# Side-chain swaps in a nanobody modelled against ribosomal protein eS19A

The starting design is a 117-residue nanobody that sits against helices and an adjoining loop of small ribosomal subunit protein eS19A from Drosophila melanogaster. Every structure and binding outcome described here comes from computation, and none from experiment.

Target sequence: PGVTVKDIDQHAVTKAVAVFLKKTGKLKVPDQMDIVKTAKFKELAPYDPDWFYVRCASILRHLYHRSPAGVGSITKIYGGRKRNGVHPSHFCRAADGAARKALQALEHARLVEKHPDGGRKLSSIGQRDLDRIANQIVFKQRDAAKQTGPIVISK

Starting nanobody: EVQLVESGGGLVQPGGSLTLSCAASGFTVDYAQMAWYRQAPGKKRELVAFISVTDYIKYMDSVKGRFTISRDNAKNSVYLQMNSLRAEDTAVYYCAALDFIDFRESWGQGTLVTVSS

Numbering runs sequentially along each chain and follows no antibody scheme. In CDR1, Asp30 forms a salt bridge with target Lys15, and Tyr31 lies along the same helix. CDR2 meets the target stretch from Asp48 to Asp50, while CDR3 lays hydrophobic side chains against target Thr14, Trp51, Val54 and their neighbours. Framework residues reach target Leu44 and Pro46. Each variant is built on, and compared with, the best design so far, called the incumbent.

## Val53Tyr and Asp102Ile

Val53 in CDR2 only grazes target Lys15, and Asp102 in CDR3 has similarly faint contact with target Ile77. The pair is predicted to be deleterious, though with some doubt, and is set aside. The variant cannot be placed reliably on the target, so contacts offer no explanation.

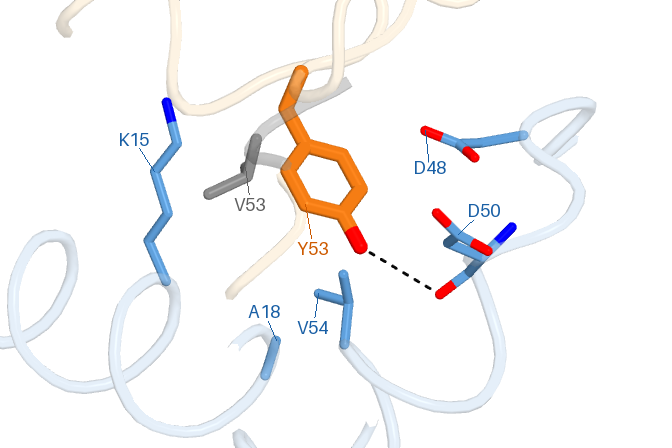
Val53Tyr near target Lys15, Asp50 and Val54, with the old side chain gray, the new one orange and target residues blue. Only one of the repeated predictions is pictured each time, with dashes for its possible hydrogen bonds; the text goes by what most predictions agree on, which may be fewer bonds.

## Thr54Arg

Thr54 in CDR2 rests against target Asp50 and hydrogen bonds to it. Arginine here is predicted to be deleterious, and threonine stays. No dependable binding geometry emerges. Although arginine could pair with aspartate, it may be too long to replace a close hydroxyl contact.

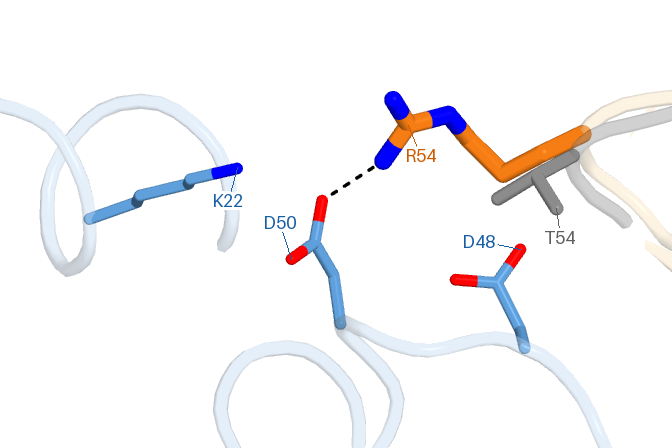
Thr54Arg near target Lys22, Asp48 and Asp50, with the old binder overlaid on the new pose.

## Thr28Ser

Thr28 in CDR1 makes no consistent contact with the target. The swap is predicted to be neutral and is not adopted. The variant's placement is uncertain, but losing a methyl group outside the interface would plausibly matter little.

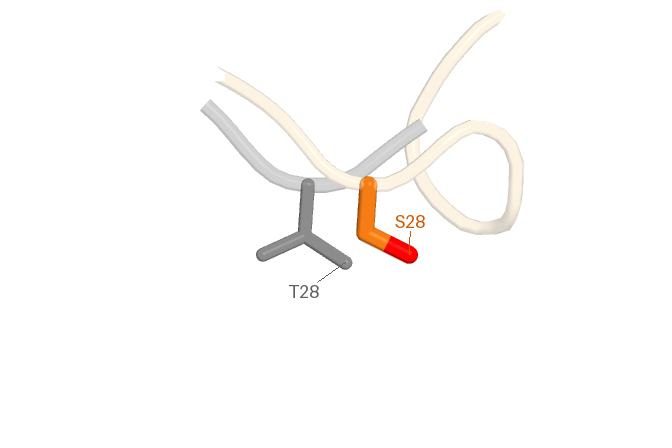
Thr28Ser, with no target residue near enough to draw.

## Thr54Glu and Tyr56Glu

In CDR2, Thr54 hydrogen bonds to target Asp50 and Tyr56 leans on target Pro49. Making both glutamate is predicted to be deleterious, so the start remains the incumbent. The complex is too uncertain to read. Repulsion from target Asp48 and Asp50 is one possible cause, and loss of the original contacts another.

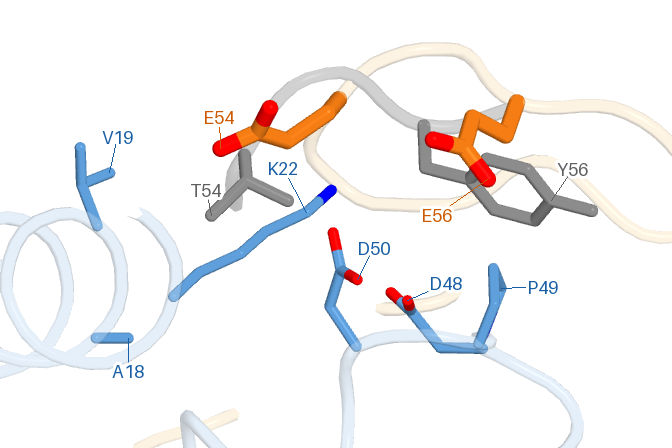
Thr54Glu and Tyr56Glu near target Lys22, Asp48, Pro49 and Asp50.

## Val53Ile and Phe100Met

Binder Val53 skims target Lys15, while Phe100 in CDR3 lies against target Thr14 and Val54. Together the swaps are predicted to be beneficial, and both enter the incumbent.

Ile53 now presses against target Lys15 and Val54. Met100 keeps the phenylalanine's partners and adds target His11 and Lys15, although framework Leu47 loses target Pro46. A larger branched side chain and a flexible one may fill the space between the target helices better, but neither can be credited alone.

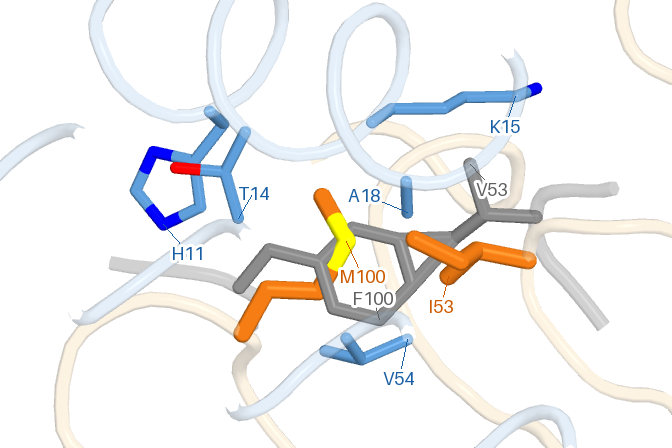
Val53Ile and Phe100Met among target His11, Thr14, Lys15 and Val54.

## Tyr56Asp

In the incumbent, Tyr56 covers target Asp48, Pro49 and Asp50. Aspartate is predicted to be deleterious and is not kept. The variant has no trustworthy pose, but the likely cost is trading a ring suited to proline for a negative charge beside acidic residues.

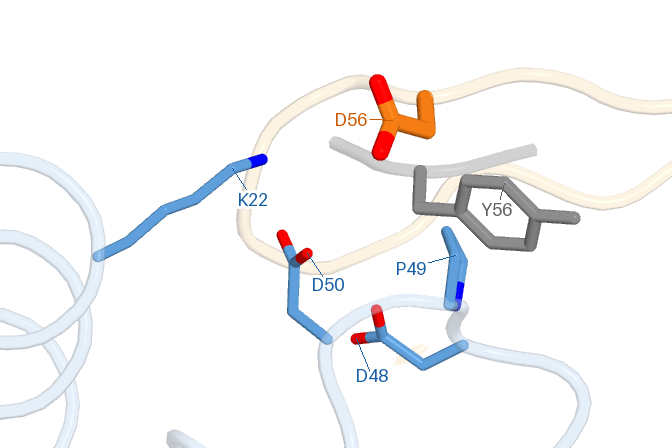
Tyr56Asp near target Asp48, Pro49 and Asp50.

## Thr54Ser and Met100Leu

Binder Thr54 touches target Val19 and hydrogen bonds to target Asp50; binder Met100 spans target His11, Thr14, Lys15 and Val54. The combination is predicted to be deleterious, leaving the incumbent in place.

The binder shifts. Ser54 only brushes the target from Asp48 to Asp50, and Leu100 meets target Asp48, Trp51 and Val54. Binder Tyr31 trades target His11 and Ala12 for Thr14. Side-chain shape seems to matter even when chemistry is conserved, though the two effects cannot be separated.

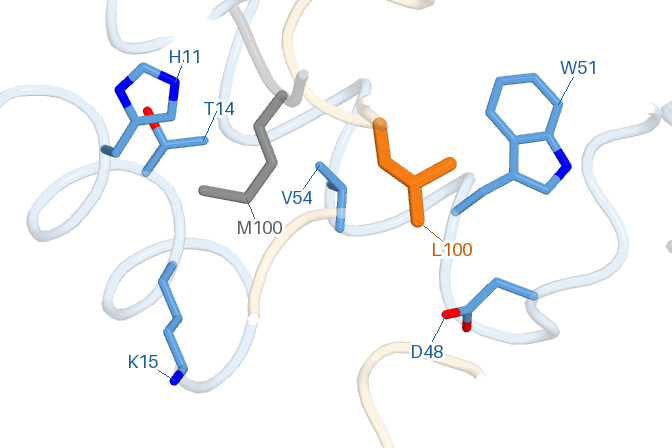
Met100Leu among target His11, Thr14, Lys15, Asp48, Trp51 and Val54.

## Phe103Trp

Phe103 in CDR3 contacts target Trp51, Val54, Arg55 and Tyr78, and its backbone hydrogen bonds to target Lys42. The larger ring is predicted to be neutral, and the incumbent stands.

Trp103 keeps most of these contacts, exchanging target Val54 for Ala45. Binder Gln33 gains hydrogen bonds to the target backbone, while binder Asp30, Phe50 and Ser52 lose contacts. Gains and losses may roughly cancel.

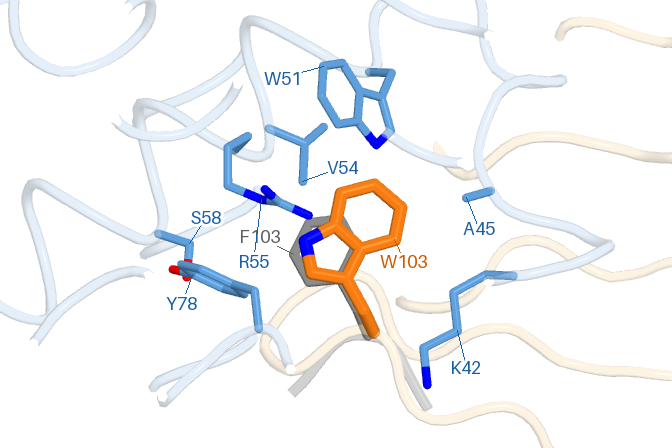
Phe103Trp among target Lys42, Ala45, Trp51, Arg55 and Tyr78.

## Ala32Tyr and Phe103Trp

Ala32 in CDR1 has no regular target partner, and binder Phe103 sits against target Trp51, Val54, Arg55 and Tyr78. This variant is predicted to be beneficial and becomes the incumbent.

In a shifted pose, Tyr32 lies against target His11 and hydrogen bonds to it, while Trp103 meets target Ile35, Pro46 and Arg55. Binder Gln33 gains bonds to the backbone of target Ala45 and Tyr47. Because Phe103Trp alone is neutral, the gain probably comes from tyrosine reaching a histidine that alanine cannot, perhaps with help from the tryptophan.

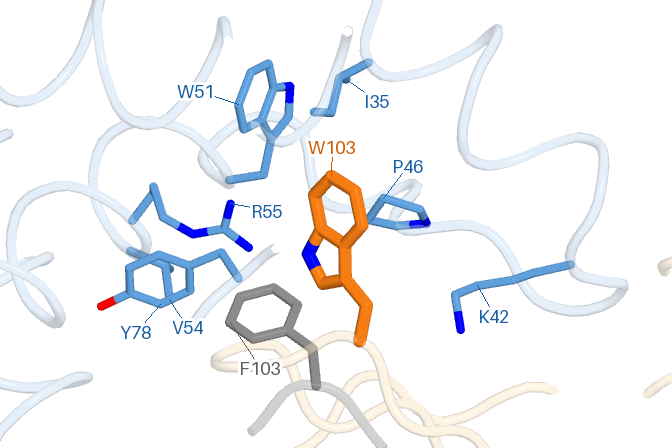
Phe103Trp among target Ile35, Pro46, Trp51 and Arg55.

## Gln33Arg

Gln33 in CDR1 hydrogen bonds to the backbone of target Ala45, Tyr47 and Asp48, and touches target Pro46 and Tyr47. Arginine is predicted to be beneficial and is carried forward.

Arg33 forms a salt bridge with target Asp48. The binder resettles, with its Leu47 and Phe50 moving from target Tyr47 to Pro46. Charge pairing with this acidic stretch, together with the repacking, plausibly outweighs the lost backbone bonds.

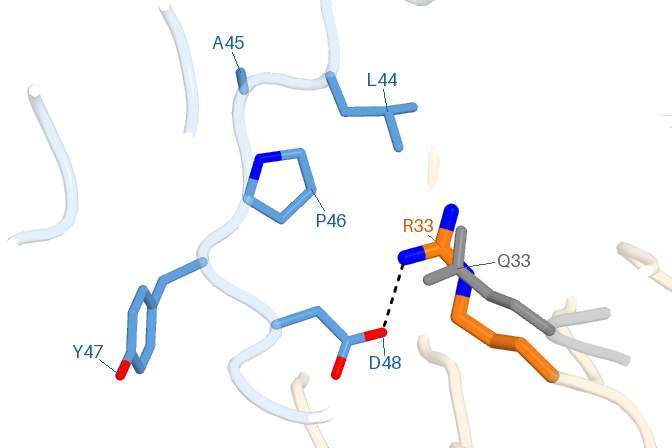
Gln33Arg beside the target stretch from Leu44 to Asp48.

## Ile101His and Trp103Tyr

In CDR3, Ile101 lies on target Gln10, His11 and Thr14, and Trp103 now rests on target Trp51. The swaps are predicted to be strongly deleterious, and neither is kept.

His101 hydrogen bonds to target His11, Thr14 and Arg61. Tyr103 leaves target Trp51 for Lys42, Glu43 and Arg55. Meanwhile target Asp48 loses its salt bridge with binder Arg33 and its hydrogen bond with binder Ser52. The new polar bonds apparently fail to repay these losses and the reduced hydrophobic contact.

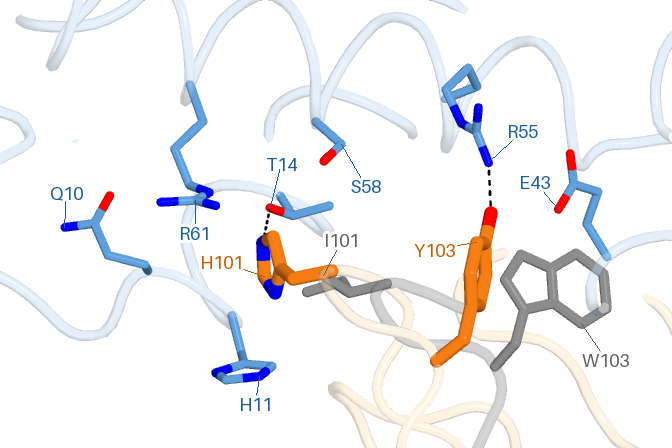
Ile101His and Trp103Tyr near target His11, Thr14, Glu43, Arg55 and Arg61.

## Ser52Glu and Trp103Ile

Ser52 in CDR2 hydrogen bonds to target Asp48 and touches target Asp50; binder Trp103 contacts target Trp51. The predicted effect is neutral, so the incumbent is unchanged.

The pose moves, bringing Glu52 against target Val54 and close to the like charge of target Asp48. Ile103 finds target Phe41 and Tyr78. The new hydrophobic contacts may offset the repulsion, so neither swap is necessarily neutral alone.

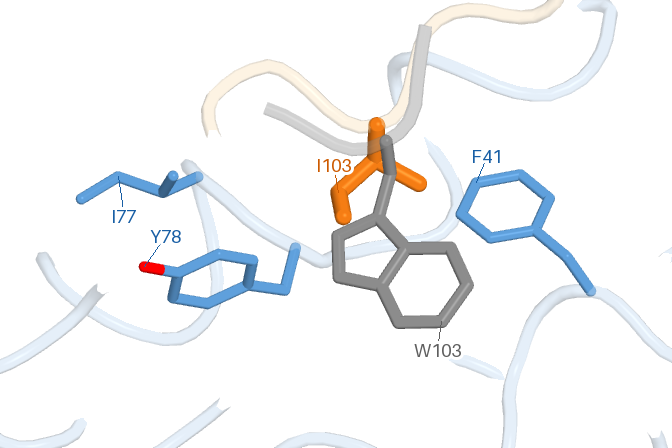
Trp103Ile near target Phe41, Ile77 and Tyr78, with the old binder overlaid on the new pose.

## Tyr31Asp

Tyr31 in CDR1 lies across target His11, Ala12 and Lys15. Its replacement is predicted to be deleterious, and tyrosine stays.

Of those partners Asp31 retains only Lys15, and it approaches the negative charge of target Asp9. Lost packing and repulsion probably outweigh a new salt bridge between binder Glu105 and target Lys42.

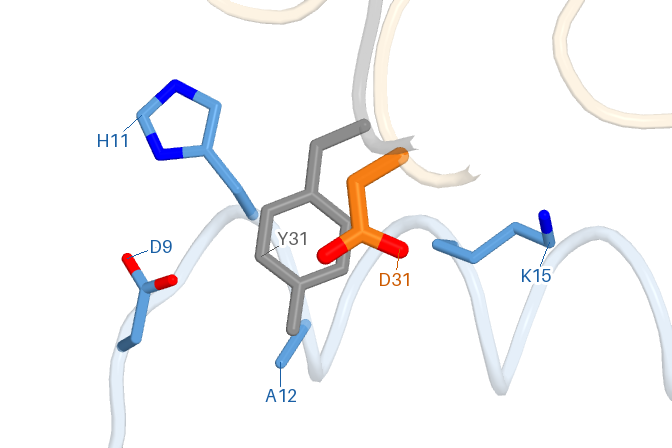
Tyr31Asp near target Asp9, His11, Ala12 and Lys15.

## Tyr31Leu and Tyr56Arg

Binder Tyr31 covers target His11, Ala12 and Lys15, and binder Tyr56 covers target Asp48 and Pro49. Replacing both is predicted to be strongly deleterious, and the incumbent holds.

As the binder shifts, Leu31 loses target Ala12. Arg56 touches target Pro49 and Asp50 but sits near the positive charge of target Lys22, and binder Leu47 and Phe50 leave target Pro46. Loss of the broad rings and charge repulsion may both contribute.

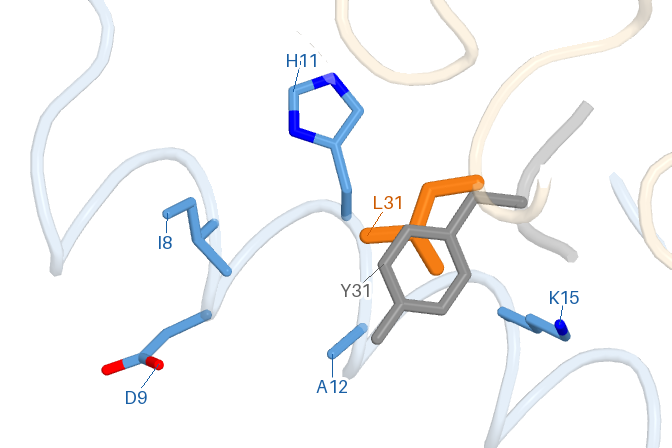
Tyr31Leu near target Asp9, His11, Ala12 and Lys15.

## Ile101Tyr and Trp103Tyr

Binder Ile101 contacts target Gln10, His11 and Thr14, while binder Trp103 contacts target Trp51. A large deleterious effect is predicted, and the variant is dropped. It has no reliable placement from which to read contacts. Position 101 may prefer an aliphatic side chain, but both variants that change it also carry Trp103Tyr, which could equally be responsible.

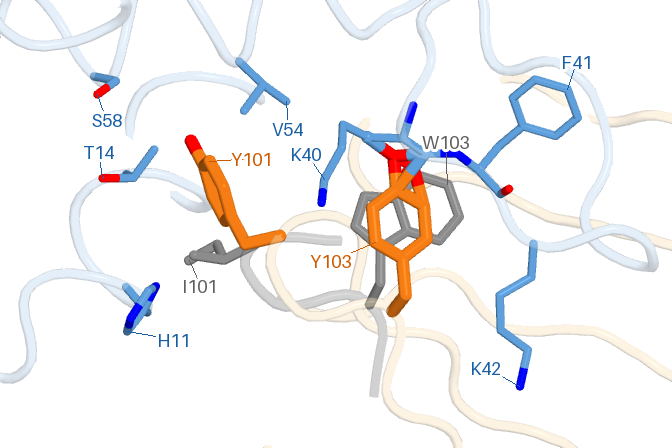
Ile101Tyr and Trp103Tyr near target His11, Thr14, Phe41 and Lys42, with the old binder overlaid on the new pose.

## Ala32Tyr, Gln33Arg, Val53Ile, Phe100Met and Phe103Trp together

The last incumbent carries these five swaps and is the best design overall. It is predicted to bind far better than the start, with moderate confidence in the modelled interface.

Final nanobody: EVQLVESGGGLVQPGGSLTLSCAASGFTVDYYRMAWYRQAPGKKRELVAFISITDYIKYMDSVKGRFTISRDNAKNSVYLQMNSLRAEDTAVYYCAALDMIDWRESWGQGTLVTVSS

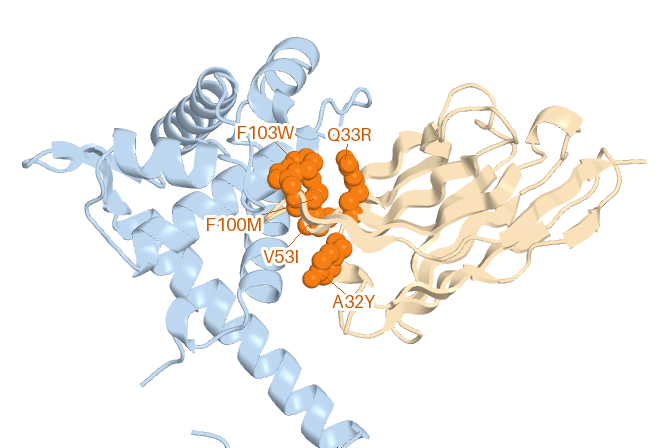
The final complex, with the target pale blue, the binder pale orange and side chains that differ from the start as orange spheres.

## What this target wants from a binder

Along the target helix bearing His11 and Lys15, the predictions favor tyrosines at binder positions 31 and 32. Binder Asp30 and Asp99 add polar contacts there but are untested. Ile53 and Met100, favored as a pair, supply hydrophobic contact around target Val54, and binder Ile101 covers target Gln10, His11 and Thr14. Binder position 103 appears to accept several hydrophobic side chains: phenylalanine, tryptophan or, alongside Ser52Glu, isoleucine.

At the acidic target stretch from Asp48 to Asp50, the predictions favor binder Arg33 for a salt bridge, Thr54 for a close hydrogen bond and Tyr56 for a ring over the proline. Positive charge needs careful placement, since target Lys22 is nearby and variants with arginine at binder position 54 or 56 fare worse.

The predictions argue against aspartate at binder position 31 or 56, against replacing Thr54, and against combining a polar ring at 101 with tyrosine at 103, even when new hydrogen bonds appear.